Single-stranded DNA-binding proteins hold bases and phosphates on a sheet that mixes exposed aromatic rings with charged and polar groups. A helical binder has to cover the nonpolar parts of such a surface while finding partners for the polar groups in between. The target here is the single-stranded DNA-binding protein of Sciscionella, possibly just one domain of it. All structures and outcomes below are computed predictions and may not reflect real binding.

Target sequence: MNQTVLTVVGNVATDPVLRKTAEQIPVANFRLASTERRFDKELGQWVDGDTLFIAVTSWRKLAERVGETLRTGDPVVVTGKIVTKSFEHEGNMRTVTEMTGYAIGPNIARCSVTVRRANHELEPVEWVPEVAA

Starting minibinder, 92 residues: GEKRKELLRKLREYKREKAEEMAKSAEKMIEKGKSADEIEEFIHYFTLDNMNKFLRKNGVKNKNFVFKVARYFSKFDEKKLKEFLKEVRERQ

The binder's second helix lies along the target's strands, with the first and third helices adding contacts. Mutations are always in the binder, and each mutant is compared with the template, the best design up to that point.

For binding to the target, L48->K with K53->Q is predicted to be detrimental. The binder's L48 rests against the target's R31, A55 and V96, while its K53 sits near the like charge of target R94. The mutant cannot be placed reliably. Putting a positive charge into a largely nonpolar contact beside an arginine is a plausible cause, but K53->Q may contribute. The starting design remains the template.

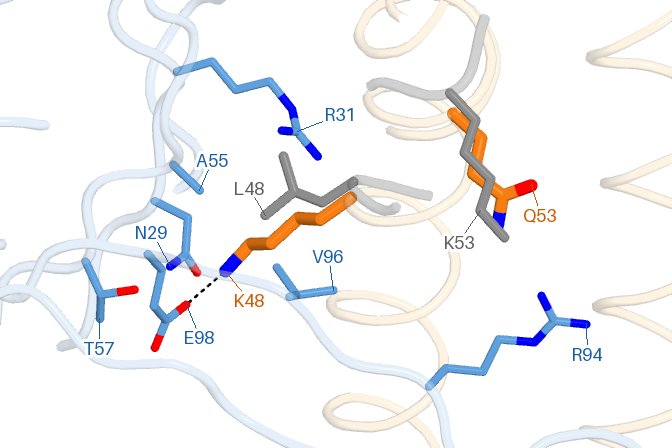
L48->K and K53->Q near target R31, A55, R94 and V96, with old side chains gray, new ones orange and target residues blue. The close-ups each come from a single predicted structure, whose polar contacts are dashed; the text follows the consensus of the predictions, so the two can differ.

The mutant with Y45->I and R89->D is expected to be a worse binder than the template. The binder's Y45 lies against target K85, F87, V96 and E98 and hydrogen-bonds to E98, whereas its R89 only grazes target K20. No dependable binding position emerges, and neither mutation is kept. Isoleucine has neither a broad ring nor a hydroxyl, so Y45->I is the likelier cause.

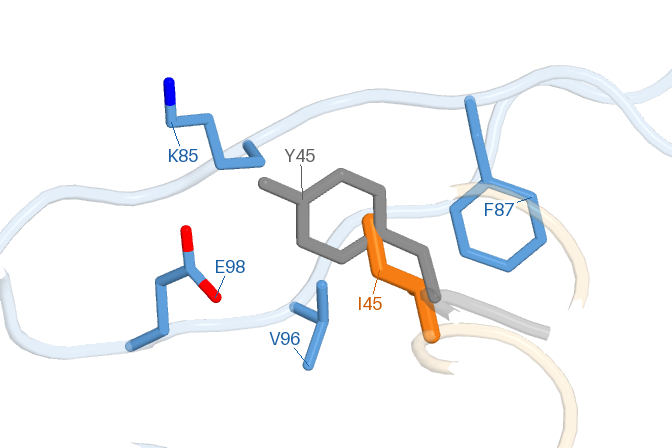
Y45->I laid onto the earlier design's pose, with target K85, F87, V96 and E98.

With A70->Q and R71->Y, predicted binding is essentially unaffected. Q70 keeps the alanine's contacts with target A13 and F53 and also reaches target R31. Y71 gives up the arginine's contact with target T72 and only brushes A13 and T14. Elsewhere, binder D37 settles against target T21 and A22, while binder E21 slips off target H89. Gains and losses may cancel, and the template is unchanged.

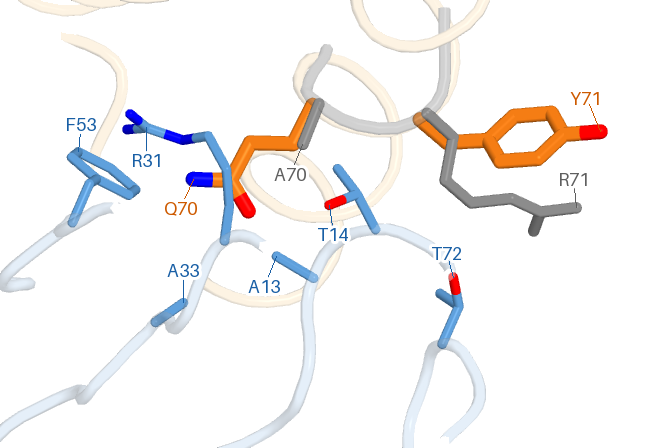
A70->Q and R71->Y with target A13, T14, R31, F53 and T72.

With D37->E and K63->E in place, modelled binding falls. The binder's D37 hydrogen-bonds to the backbone of target A22, and its K63 lightly touches target N11, T35 and D48. The mutant's position is uncertain, and it is dropped. A longer side chain could spoil the backbone bond, or E63 could repel the target's D48; the pair cannot distinguish these.

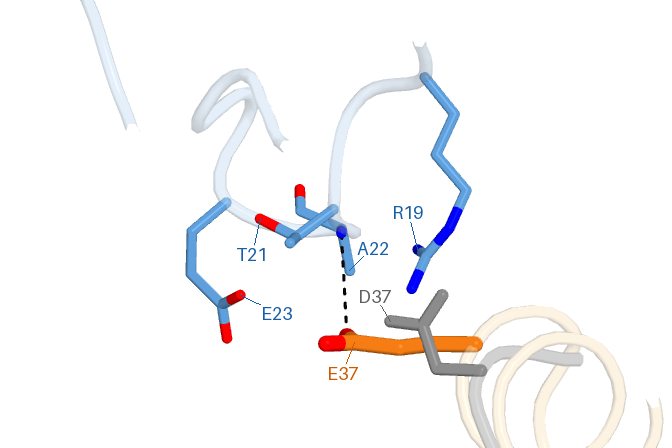
D37->E beside target R19, T21, A22 and E23.

The likely effect of S74->Q with D77->E is that binding gets stronger. The binder's S74 simply touches target T14. The longer glutamine hydrogen-bonds to T14 and to the backbone of target D15, and reaches target V17. Binder position 77 has no consistent contact before or after, so the amide's reach to this polar loop is the more visible explanation, though it is not tested alone. Both mutations enter the template.

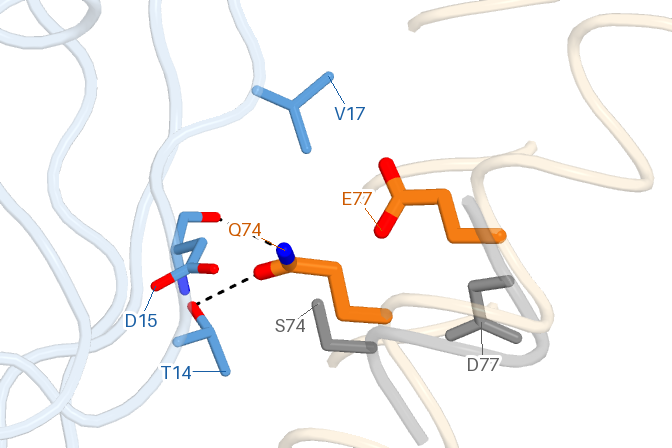
S74->Q and D77->E, with target T14, D15 and V17.

For binding to the target, H44->E is predicted to be highly beneficial. The binder's H44 leans on target N29, whereas E44 hydrogen-bonds through its own backbone to target R31. Binder Y45 loses its packing with target E98, and binder D49 with target V96. A backbone bond needs no particular side chain, so the contacts hardly explain a gain this large. Removing the ring may let the helix sit better, and a negative charge may suit the nearby arginine. E44 is carried forward.

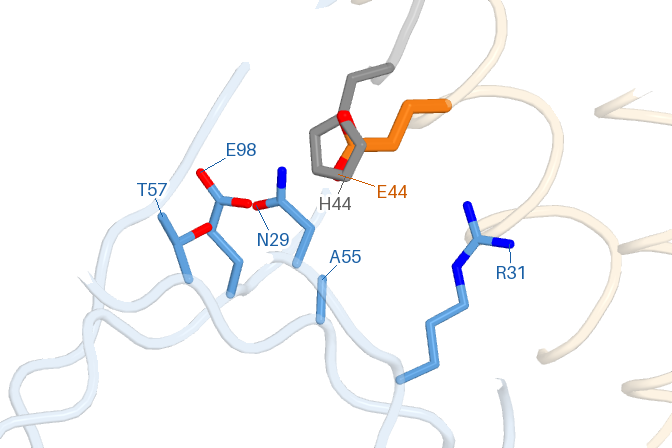
H44->E among target N29, R31, A55, T57 and E98.

The K63->L mutant is expected to be a far worse binder than the template. In this template the binder's K63 hydrogen-bonds to target N11, which leucine's side chain cannot do. The mutant finds no convincing position, suggesting that this polar spot needs a polar partner. K63 stays.

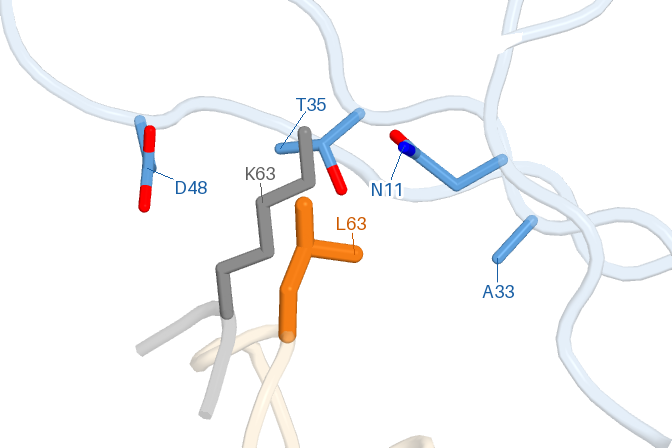
K63->L near target N11, A33, T35 and D48.

With E21->K and D49->W, predicted binding suffers badly. The binder's E21 hydrogen-bonds to target H89 but lies near the like-charged E90. Its D49 touches target F87 and forms a salt bridge with target R94. The mutant has no reliable placement and is discarded. Lysine might be expected to suit E90, whereas tryptophan removes the salt bridge and adds bulk, making D49->W the stronger suspect.

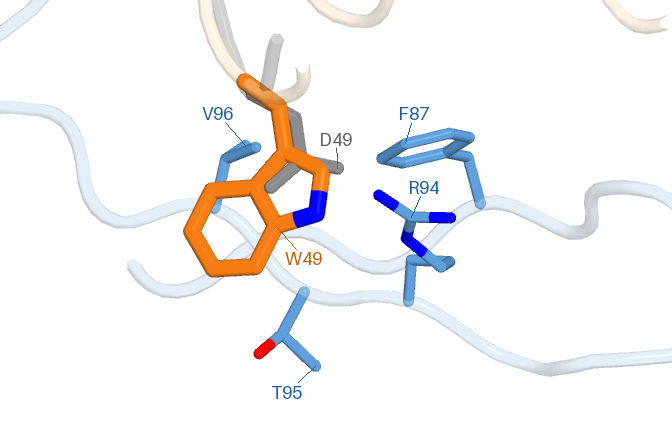
D49->W laid onto the earlier design's pose, with target F87, R94, T95 and V96.

With F46->Y in place, modelled binding stays about level. Either ring lies against target F87 and H89, and tyrosine also touches target R94. Binder F42 gains contact with H89, while binder E21 loses its hydrogen bond to it. The shared ring seems to do the work, with no net benefit from the hydroxyl. The template keeps F46.

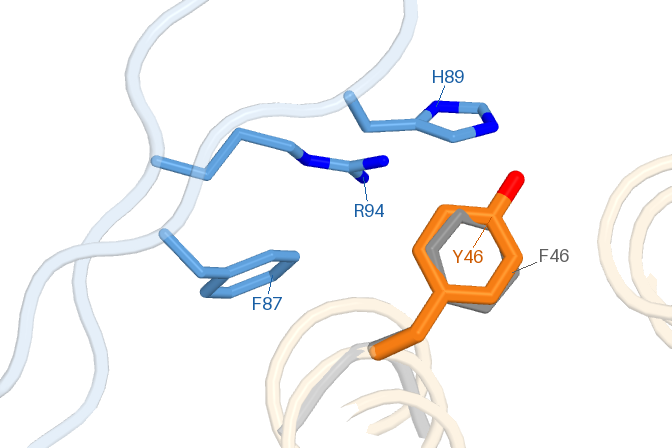
F46->Y against target F87, H89 and R94.

The likely effect of D49->W with N52->W is that binding gets much weaker. Besides removing the salt bridge to target R94, this replaces binder N52, which touches target F53 and hydrogen-bonds to its backbone. The complex cannot be modelled with confidence, and both mutations are rejected. Large rings probably fit poorly where short polar side chains meet the sheet, though either could be responsible.

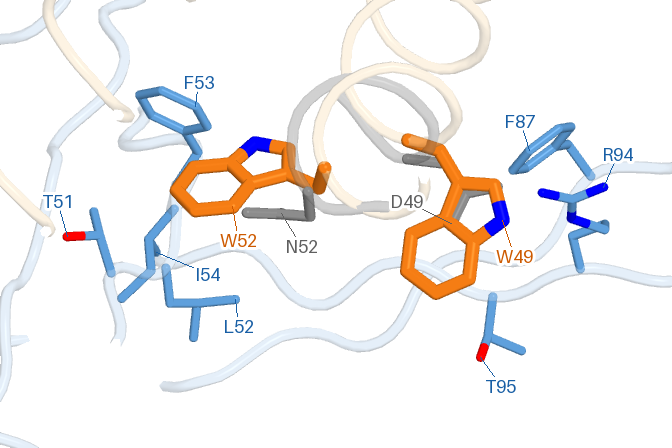
D49->W and N52->W laid onto the earlier design's pose, with target L52, F53, F87 and R94.

For binding to the target, E21->S with E83->I is predicted to be beneficial. The binder's S21 retains the hydrogen bond to target H89 and adds one to target E90, where the glutamate faced a like charge. Binder position 83 makes no lasting contact in either form. Trading repulsion for a hydrogen bond is a reasonable explanation, although an indirect effect of I83 is not excluded. Both join the template.

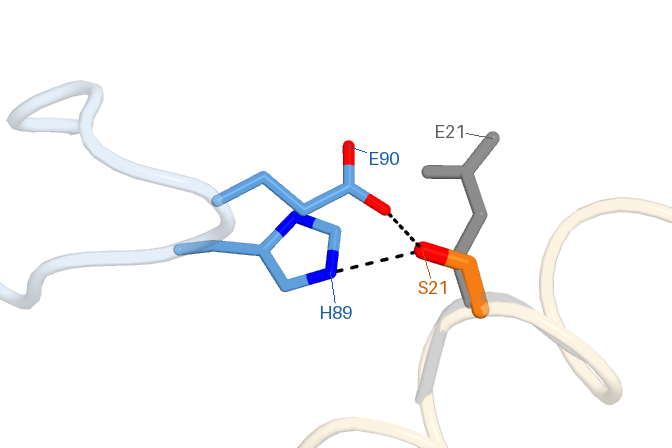
E21->S beside target H89 and E90.

Made on this updated template, the K63->L mutant is expected to be a much worse binder. Here the binder's K63 rests against target T35, while leucine only skims N11 and T35. Binder L55 loses target T51, and binder F67 picks up target T72. Since this lysine shows no hydrogen bond to N11, that bond cannot be the whole reason it matters. Its length, or its charge near target D48, may count too, and it is retained.

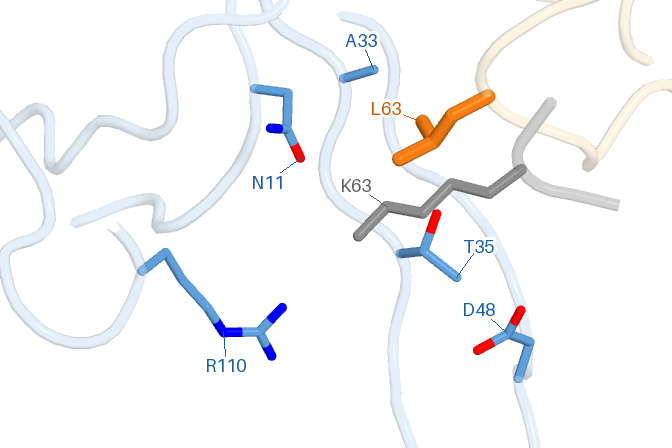
K63->L with target N11, T35, D48 and R110.

With F46->Y and L55->V, predicted binding suffers. Binder Y46 keeps the contacts with target F87 and H89. The shorter V55 still touches target F53 but no longer reaches target T51. As F46->Y alone is neutral on an earlier template, the lost reach probably explains the decline. Neither is adopted.

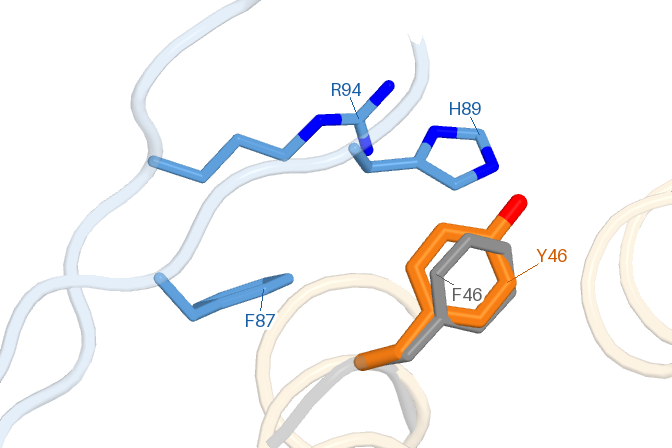
F46->Y next to target F87, H89 and R94.

With K53->Q and F67->L in place, modelled binding falls steeply. The binder's F67 spans target N11, A13 and G73, but leucine holds only A13. Binder Q53 removes the like charge near target R94 and scarcely touches it. Binder N52 loses its bond to the backbone of target F53, and binder L55 loses target T51. New contacts from binder K63 to target N11 and binder Q74 to target D15 apparently do not compensate. Either mutation could be at fault, and the template stands.

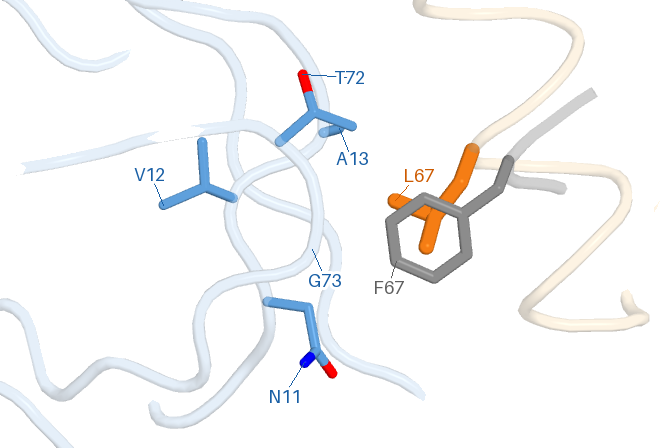
F67->L over target N11, A13, T72 and G73.

The likely effect of A26->V with F67->L is that binding gets much weaker. Binder position 26 stays clear of the target, and L67 again touches only target A13. Binder F46 loses target F87, while binder E40, K63 and R71 gain contacts with target R19, D48 and T72, respectively. The recurring loss suggests that a flat ring covers this patch better than leucine, although V26 could disturb the binder itself. Both are set aside.

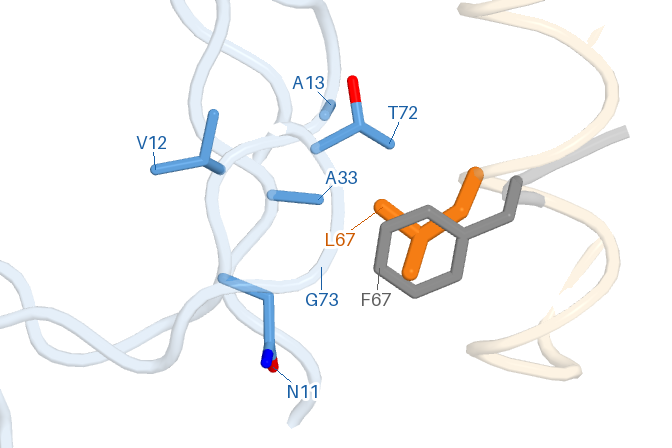
F67->L with target N11, A13, A33 and G73.

For binding to the target, F67->N with R71->P is predicted to be severely detrimental. Asparagine replaces the ring that covers target N11, A13 and G73. Binder R71 has no persistent contact here, but proline tends to break helices. Either change could explain why no trustworthy complex emerges, and neither is kept.

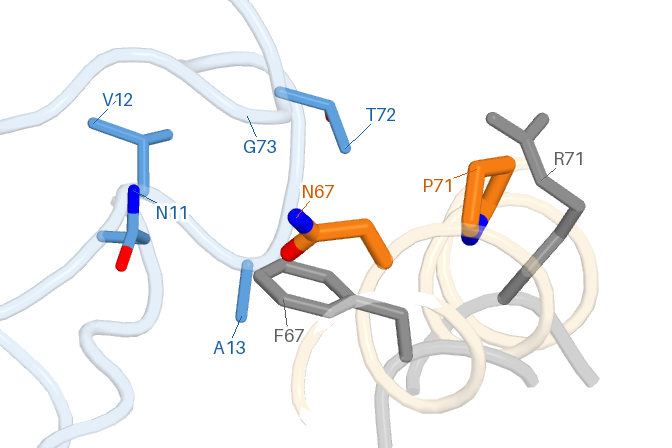
F67->N and R71->P near target N11, A13, T72 and G73.

The mutant with F46->Y and K53->Q is expected to be a far worse binder than the template. Binder Y46 keeps target F87 and H89 and hydrogen-bonds to H89, while binder Q53 hardly meets target R94. Binder E44 gains a salt bridge to target R19 and a hydrogen bond to target N29. However, binder N52 lets go of target F53, and binder L55 of target T51. Similar losses accompany K53->Q with F67->L, which suggests that the lysine helps seat this helix despite its like-charged neighbor. Its own contacts do not show how, and it is never mutated alone. The template is unchanged.

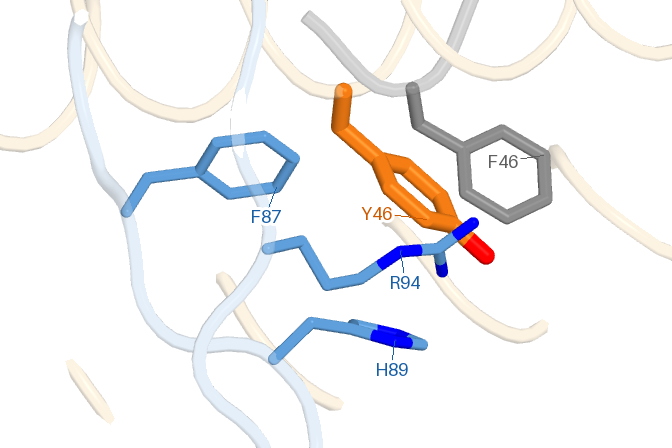
F46->Y alongside target F87, H89 and R94.

The best design overall carries E21->S, H44->E, S74->Q, D77->E and E83->I. It is predicted to bind far better than the starting design, with a confidently modelled interface. In that model, binder E77 forms a salt bridge with target R31, while binder Q74 shows only packing against target T14, so the reason for their joint gain stays open.

Final sequence: GEKRKELLRKLREYKREKAESMAKSAEKMIEKGKSADEIEEFIEYFTLDNMNKFLRKNGVKNKNFVFKVARYFQKFEEKKLKIFLKEVRERQ

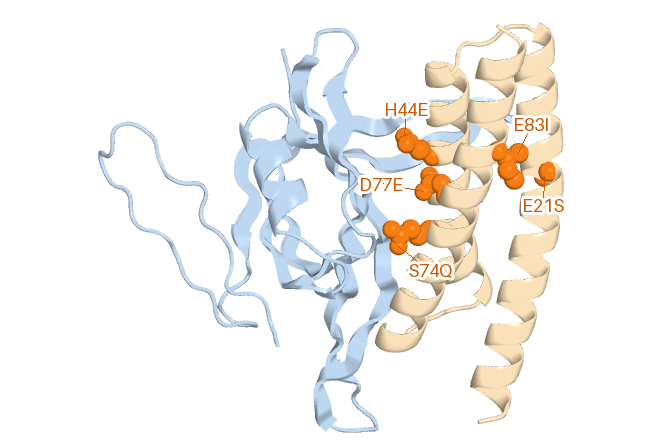
The final complex, with the target pale blue, the binder pale orange and side chains that differ from the start as orange spheres.

The predictions favor a binder that covers the target's exposed rings and nonpolar patches. Aromatic binder residues 42, 45 and 46 gather around target F87 and H89, with Y45 also bonding to target E98. Binder L48, M51, L55, V66 and A70 surround target F53, and binder F67 covers the patch at target A13 and G73.

Among the binder's polar positions, they favor glutamate at 44, which gives the clearest single gain, and lysine at 63. With less direct evidence, they favor aspartate at 49 for target R94, asparagine at 52 for the backbone of target F53, a small hydroxyl at 21 for target H89 and E90, and Q74 together with E77.

They disfavor leucine at binder position 63. From paired mutations, they also argue against shrinking the side chains at 45, 55 or 67, a positive charge at 48, tryptophan at 49 or 52, proline in the third helix, and replacing K53 with glutamine merely to remove an apparent charge conflict.